# Reading a nanobody interface, one replacement at a time

The target is uracil phosphoribosyltransferase from Thermoprotei, an enzyme of pyrimidine salvage.

Target sequence: MPLFVLSKPITLHFLTQLRSKNTDQITFRKTLVRLGRIIGYEILNMLDYNIIEVETPLGVKAKGVYIYDLENIVIISILRAATPLVEGLLKALPTARLGVIAASRKETQVNLGYPKEMEVEIFYNKIPEINIKDNVIIADPMIATASTMLKALNIIKDKKPKRIFIVSIIISEYGLKRILESYPDVNIITVSIDPELDNRGYILPGLGDAGDRAFG

The binder is a 123-residue nanobody, starting from this sequence: EVQLVESGGGVVQPGGSLRLSCAASGFTFPPNYMYWYRQAAGIERELIASIHELGVAMYVDSVKGRFTISRDNSENTMYLQMNSLRAEDTGLYYCTAFSYYRVGGRFQLFDYWGQGTLVTVSS

The two are predicted to dock like this:
């Protein structure tokens, strides 16, 4: 299934902490790390595996599982807000290679009605080599208009990876529809789908600006 | 066929209360998210509250502390208890739901809207 909404008590507990205006910067960052680890374990369950046998110290064979896709993971961090989320992902996926994309968006003119496409420029792009065996995870805690994510997807799609995962904490209904319209085969993992964007393209109810909340 | 039917609107004095209901039918599984929106005359509709299937609710600031959203998944019904009503709460109140599921091997997204129930707050 290409859309996974992690609506469990534990993920909603942590989301509530992120949403609260009273949550301090340190707790905000740590909560993102915790969610990143949970999401990383969920991704592991979606990867390809073999049935294997191992010998115990008692000389007896036991059947088990080896997730061989684990060796072929690339995580792309959308700076700056994804940094603690990616820290958590790396705790679950310790052999993953890491890339970084940084983009800027201009403050949009106030619009009456629906959000328009945001103008976005990628000003830093350092990603490892990606091939047909790789599972690519693109992490951004907040996907509002999806303008940055769509540009990142365009770069990654051309490298023809085995699978693309998008990881977020909150995605807007608008951004979700844009991504699935353009990239119907990507896997999207999130904790919440929020219904609205404000006239600046911010998610409502959302949690504010995740970068500012995490780093100031 | 999915249907959302609101009821419970009416005329009430400032400071009064109303309870809105939304009956949902035609869903294979309960929607993960349900919402209340309102629309005053001449204004774009606005989100006022949301509720997850586990009962976690969220409110915009203008109604927080006065309105309570709830849902009964066994009856596929959502409610909005509106207390301490003000003139600016006047408007058409919509029940909405967001569903996502696989159709023909592709993942698809569906927005459902009721027809609305009118709330009038006047002295």
């Amino acid at each position: 299934m290409p859309l996974f909404v992690l609506s469990k008590p534990i993920t909603l507990h942590f989301l509530t902490q992120l949403r609260s205006k009273n949550t301090d910067q340190i707790t905000f960052r740590k909560t993102l790390v915790r969610l990143g680890r949970i999401i990383g374990y969920e991704i592991l369950n979606m990867l390809d595996y073999n049935i294997i046998e191992v010998e115990t110290p008692l000389g007896v064979k036991a059947k088990g599982v080896y997730i061989y896709d684990l060796e072929n993971i690339v995580i792309i961090s959308i700076l700056r807000a994804a940094t603690p989320l990616v820290e958590g992902l790396l705790k679950a996926l310790p052999t993953a290679r890491l890339g970084v994309i940084a983009a800027s968006r201009k403050e949009t003119q106030v619009n009456l009605g629906y959000p328009k496409e945001m103008e976005v420029e990628i000003f830093y792009n350092k990603i490892p080599e990606i091939n047909i065996k790789d599972n690519v995870i693109i992490a951004d805690p907040m996907i509002a208009t999806a303008s940055t994510m769509l540009k990142a997807l365009n770069i990654i799609k051309d490298k023809k990876p085995k699978r693309i995962f998008i990881v977020s904490i909150i995605i807007s209904e608008y951004g979700l529809k844009r991504i699935l319209e353009s990239y119907p085969d990507v896997n999207i993992i999130t904790v919440s789908i929020d219904p609205e964007l404000d006239n600046r393209g911010y998610i409502l109810p959302g949690l504010g600006d995740a970068g500012d909340r995490a780093f100031g | 066929e999915v249907q959302l039917v609101e009821s419970g609107g009416g005329v009430v004095q400032p400071g009064g209360s109303l309870r809105l209901s939304c009956a949902a039918s035609g869903f294979t599984f309960p929607p993960n998210y349900m919402y209340w929106y309102r629309q005053a005359a001449g204004i774009e509709r606005e989100l006022i509250a949301s509720i997850h299937e586990l009962g976690v609710a969220m409110y915009v600031d203008s109604v927080k502390g006065r309105f309570t959203i709830s849902r009964d998944n066994s009856e596929n019904t959502m409610y909005l208890q509106m207390n301490s009503l003000r003139a600016e709460d006047t408007g058409l109140y919509y029940c909405t739901a967001f569903s996502y599921y696989r159709v023909g091997g592709r993942f698809q997204l569906f927005d459902y809207w009721g027809q609305g129930t009118l709330v009038t707050v006047s002295s």

The target's site combines hydrophobic strand residues (Leu3, Val5, Ile193), a helix bearing Glu173, Leu176, Lys177 and Leu180, and another bearing Leu12 and Arg19. Numbering runs sequentially along each chain, without an antibody scheme.

Every structure and binding outcome here comes from computation, not experiment. Each trial makes a replacement in the reference, the best-ranked design up to that point.

## 1. Arg106Glu

Q: Before Arg106Glu goes on an order sheet, is it expected to hurt binding?

A: Yes, predicted binding suffers, and the reference stays. Arg106, in the binder's CDR3 loop, rests against target Pro184. Glutamate is shorter and oppositely charged, and either difference could matter. The variant has no reliable modelled placement, so its contacts cannot settle which.

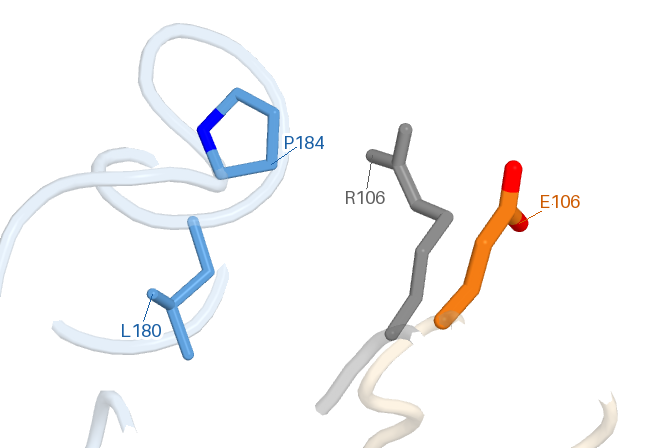
Arg106Glu near target Leu180 and Pro184, with the old side chain gray, the new one orange and target residues blue. Here and below, any dashes link polar atoms that lie close in one sampled model; the discussion ignores those that don't recur across predictions.

## 2. Phe107Val

Q: Is the Phe107Val variant predicted to bind worse than the reference?

A: No, it ranks better and becomes the reference. In CDR3, phenylalanine lies against target Pro2 and Leu3, whereas valine meets Met1 and Leu3. Elsewhere, binder Leu54 loses its contact with target Lys8. A compact hydrophobic side chain may fit more comfortably beside the target's N-terminus than a ring does.

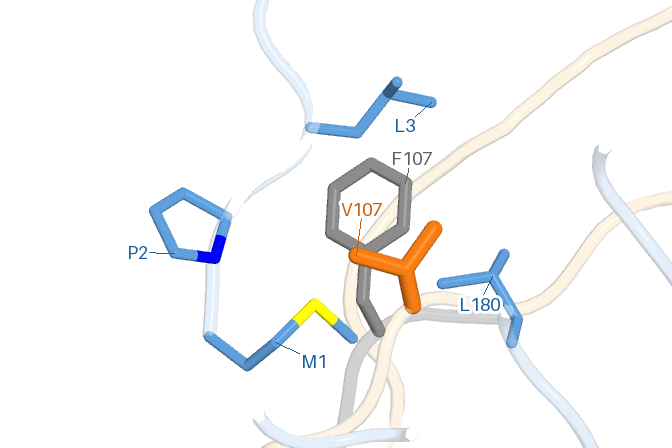
Phe107Val with target Met1, Pro2, Leu3 and Leu180.

## 3. Leu109Tyr

Q: Does Leu109Tyr leave the predicted affinity intact?

A: No, computed affinity drops, so leucine is kept. This CDR3 residue sits against Leu176, Lys177 and Leu180 on a target helix. The tyrosine variant cannot be placed with confidence. Its longer ring and polar hydroxyl plausibly suit that largely aliphatic surface less well.

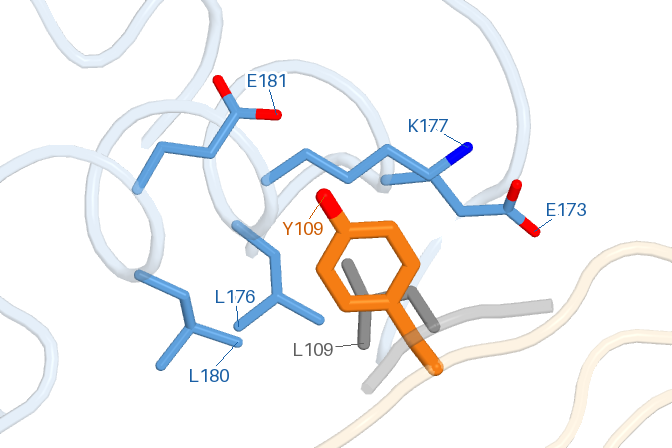
Leu109Tyr with target Leu176, Lys177, Leu180 and their neighbours.

## 4. Tyr100Leu

Q: Is the Tyr100Leu variant expected to bind the target worse?

A: Yes, it is predicted to be worse, and tyrosine remains. Tyr100 in CDR3 covers the target's strand residues Leu3, Val5 and Ile193. With leucine, the binding arrangement is uncertain. Hydrophobicity alone seems insufficient here, perhaps because a broad ring spans the patch better.

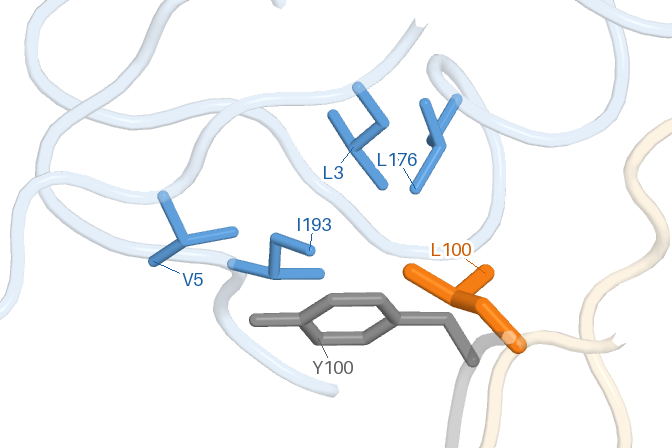
Tyr100Leu with target Leu3, Val5, Leu176 and Ile193.

## 5. Phe98Trp

Q: Does Phe98Trp improve modelled binding?

A: No, it makes predicted binding far worse and is dropped. Phe98 in CDR3 presses against target Glu173 and Ile193, while tryptophan yields no dependable model of the complex. Both side chains are aromatic, which suggests that the larger double ring does not fit the available space.

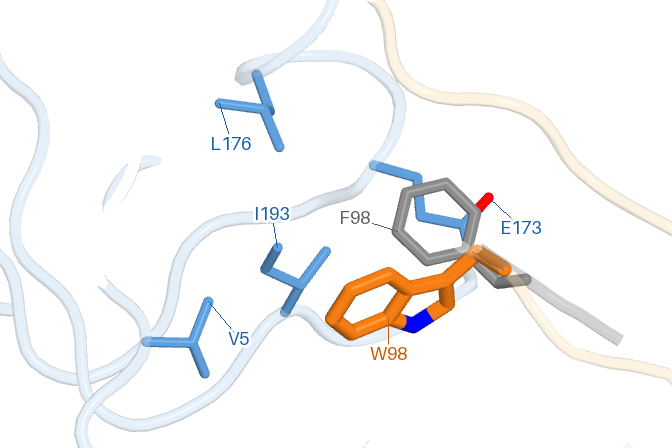
Phe98Trp with target Val5, Glu173, Leu176 and Ile193.

## 6. Tyr33Met

Q: With Tyr33Met, is the binder predicted to become less sticky toward the target?

A: Yes, it is less sticky as modelled, so the reference holds. There, Tyr33 in CDR1 both leans on target Ile193 and hydrogen-bonds to its backbone. Methionine makes no consistent target contact. A flexible chain without a hydroxyl probably cannot take over either job.

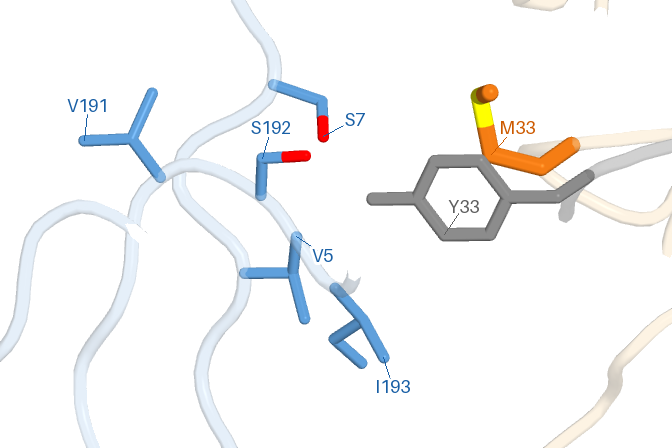
Tyr33Met with target Val5, Ser7, Val191, Ser192 and Ile193.

## 7. Val107Leu

Q: Would Val107Leu hurt predicted binding?

A: Yes, computed binding suffers, and valine stays. Both side chains touch target Met1 and Leu3, but with leucine the neighbouring binder Arg106 loses its contact with target Pro184. The extra length or different branching may nudge CDR3, so a replacement can keep its own partners while disturbing a neighbour's.

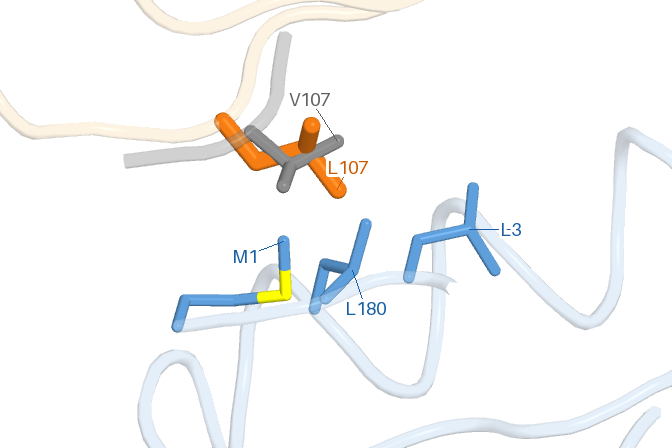
Val107Leu with target Met1, Leu3 and Leu180.

## 8. Tyr33Ile

Q: Is the Tyr33Ile variant a worse predicted binder than the reference?

A: Yes, it ranks worse and is set aside. Isoleucine has no hydroxyl to reproduce tyrosine's hydrogen bond to the backbone of target Ile193, and the variant's position on the target is unresolved. As with methionine, a nonpolar side chain appears to be too little.

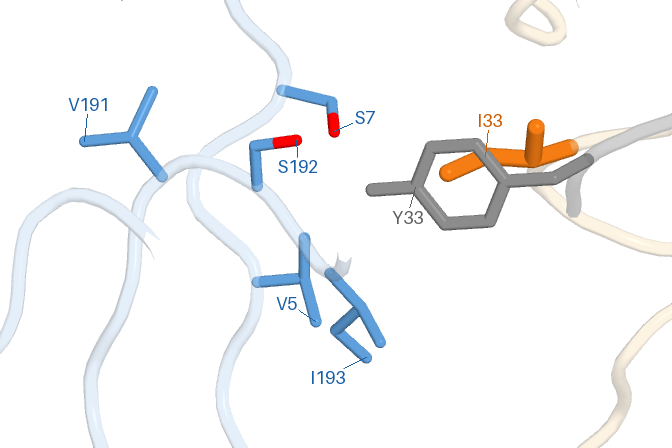
Tyr33Ile with target Val5, Ser7, Val191, Ser192 and Ile193.

## 9. His52Arg

Q: Does His52Arg leave the computed affinity unchanged?

A: No, predicted affinity increases greatly, and this variant becomes the reference. His52 in CDR2 touches and hydrogen-bonds to target Ser7. Arginine instead lies against target Leu12 and hydrogen-bonds to Ser192 and the backbone of Val191. Binder Glu53 also gains a contact with target Ser7, and binder Leu54 with target Pro9.

Arginine's long stem and hydrogen-donating tip probably let it use both a nonpolar surface and acceptors beyond histidine's reach.

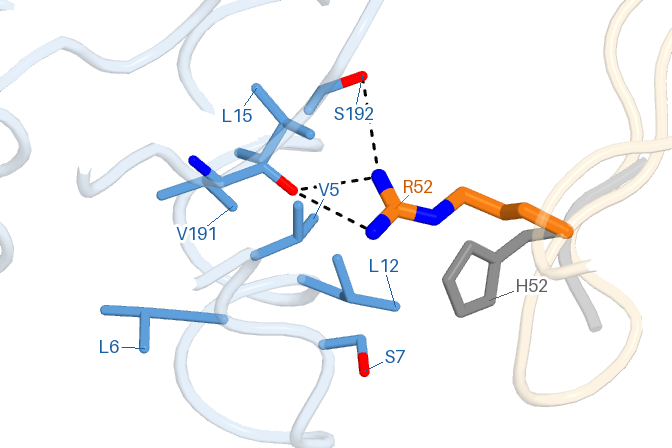
His52Arg with target Ser7, Leu12, Val191, Ser192 and nearby residues.

## 10. Arg52Tyr

Q: Is the Arg52Tyr variant going to bind worse, as modelled?

A: Yes, predicted binding is worse, so arginine is retained. Tyrosine trades the contacts with target Leu12, Val191 and Ser192 for a hydrogen bond to Asp194. Binder Glu53 gains a hydrogen bond to target Ser7, while binder Val107 loses a contact it has with target Leu180 in the reference. The new bonds apparently do not repay those losses.

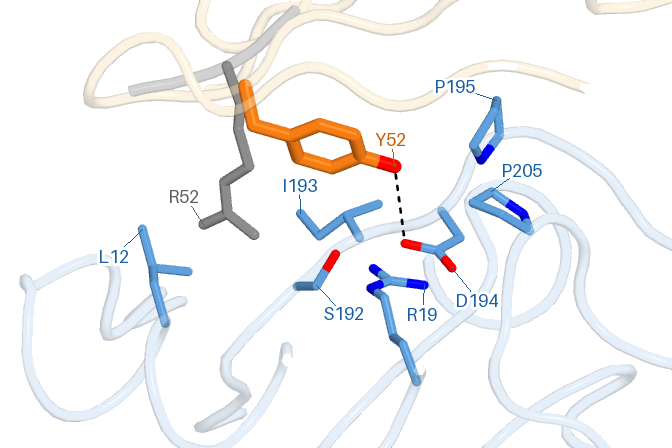
Arg52Tyr with target Leu12, Ser192, Asp194 and nearby residues.

## 11. Phe98Ala

Q: Does Phe98Ala improve predicted binding?

A: No, computed binding becomes far worse, and phenylalanine stays. Alanine removes the ring that meets target Glu173 and Ile193, and no trustworthy arrangement emerges. It likely leaves a gap. Taken with tryptophan, this suggests a position sensitive to size in both directions.

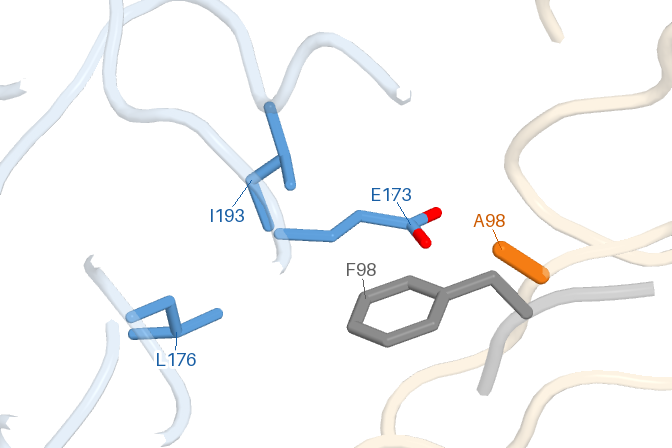
Phe98Ala with target Glu173, Leu176 and Ile193.

## 12. Tyr33Arg

Q: With Tyr33Arg, does the modelled binder become less sticky?

A: Yes, it is predicted to be far less sticky, and the reference is unchanged. The nanobody sits differently on the target. In place of tyrosine's hold on target Ile193, arginine forms salt bridges with target Glu173 and Glu196, plus hydrogen bonds to Tyr114 and the backbone of Pro195. These contacts look attractive, but they belong to another arrangement and apparently do not compensate for leaving the earlier one.

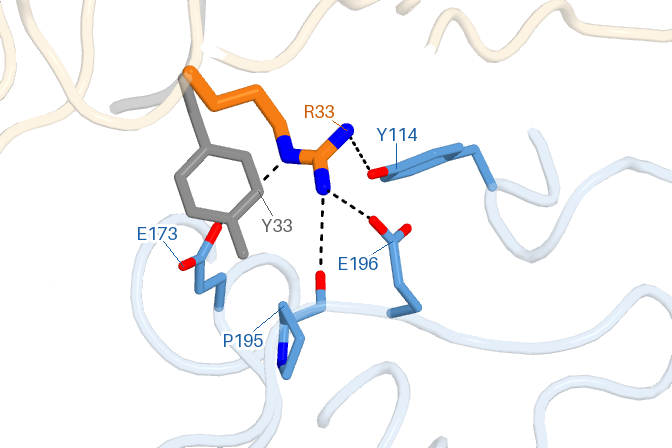
Tyr33Arg with target Tyr114, Glu173, Pro195 and Glu196, the old binder superimposed on the new pose.

## 13. Phe98Trp

Q: With binder Arg52 now in place, is Phe98Trp expected to hurt binding?

A: Yes, predicted binding again suffers badly, so Phe98 is kept. Phenylalanine still contacts target Glu173 and Ile193, and the tryptophan variant still lacks a credible placement. The gain in CDR2 does not seem to relieve the presumed crowding in CDR3.

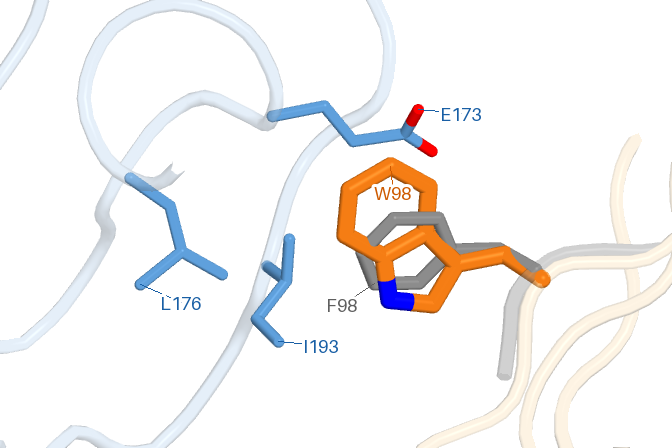
Phe98Trp with target Glu173, Leu176 and Ile193, the variant superimposed on the earlier design's pose.

## 14. Met58Val

Q: Is the Met58Val variant computed to bind worse than the reference?

A: No, it ranks better and becomes the reference. At this CDR2 position, both residues lie against target Arg19 and Pro205, and the replacement costs binder Arg52 its hydrogen bond to target Ser192. The contacts do not explain the gain. One possibility is that valine has less flexibility to give up on binding.

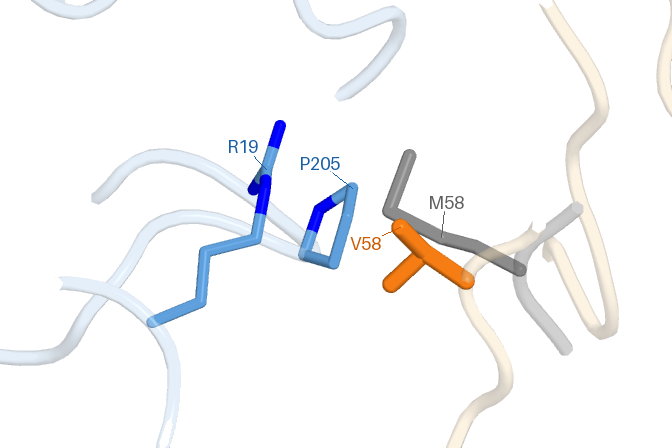
Met58Val with target Arg19 and Pro205.

## 15. Arg52His

Q: Does Arg52His leave the modelled affinity intact?

A: No, predicted affinity drops sharply, and arginine stays. Histidine returns to target Ser7, giving up Leu12 and the hydrogen bond to Val191's backbone. Binder Glu53, Leu54 and Val107 also lose their respective contacts with target Ser7, Pro9 and Leu180. Arginine is favored even without its bond to target Ser192, so that bond is probably not its main advantage.

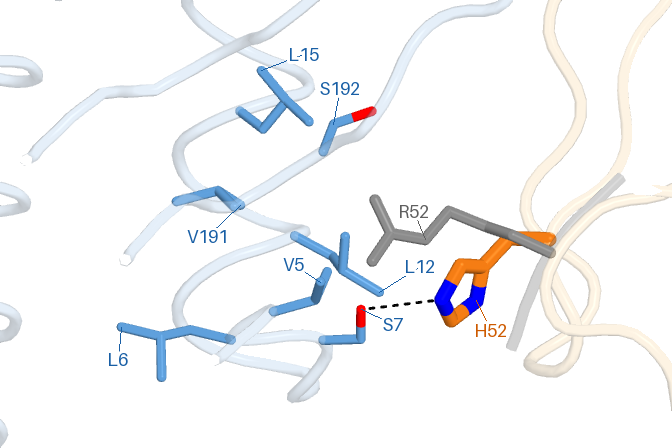
Arg52His with target Ser7, Leu12, Val191, Ser192 and nearby residues.

## What this target wants

The best-ranked design carries His52Arg, Met58Val and Phe107Val. It is predicted to bind far better than the start, with a confidently modelled interface.

Final sequence: EVQLVESGGGVVQPGGSLRLSCAASGFTFPPNYMYWYRQAAGIERELIASIRELGVAVYVDSVKGRFTISRDNSENTMYLQMNSLRAEDTGLYYCTAFSYYRVGGRVQLFDYWGQGTLVTVSS

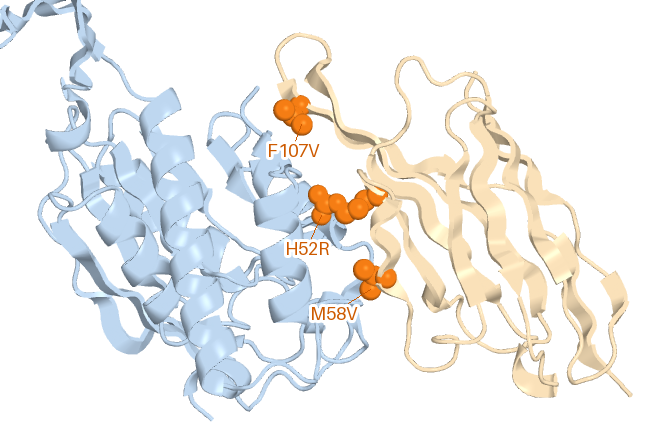
The final complex, with the target pale blue, the binder pale orange and the side chains from His52Arg, Met58Val and Phe107Val as orange spheres.

The predictions favor closely fitted hydrophobic side chains in the binder's CDR3: Phe98 against target Glu173 and Ile193, Tyr100 across the target's strands, compact Val107 by its N-terminus and Leu109 on its helix. Beside them, arginine is preferred to glutamate at binder position 106.

They also favor side chains that combine packing with a hydrogen bond to the target's backbone, as binder Tyr33 does with target Ile193, and binder Arg52 with target Leu12 and the Val191 backbone. Valine outranks methionine at binder position 58. Binder Tyr35 and Tyr37 hydrogen-bond to target Glu173 and Glu196 respectively, though no trial tests their importance.

On the binder, the predictions argue most strongly against tryptophan or alanine at 98, arginine at 33 and histidine at 52. They also disfavor methionine or isoleucine at 33, tyrosine at 52 or 109, and leucine at 100 or 107.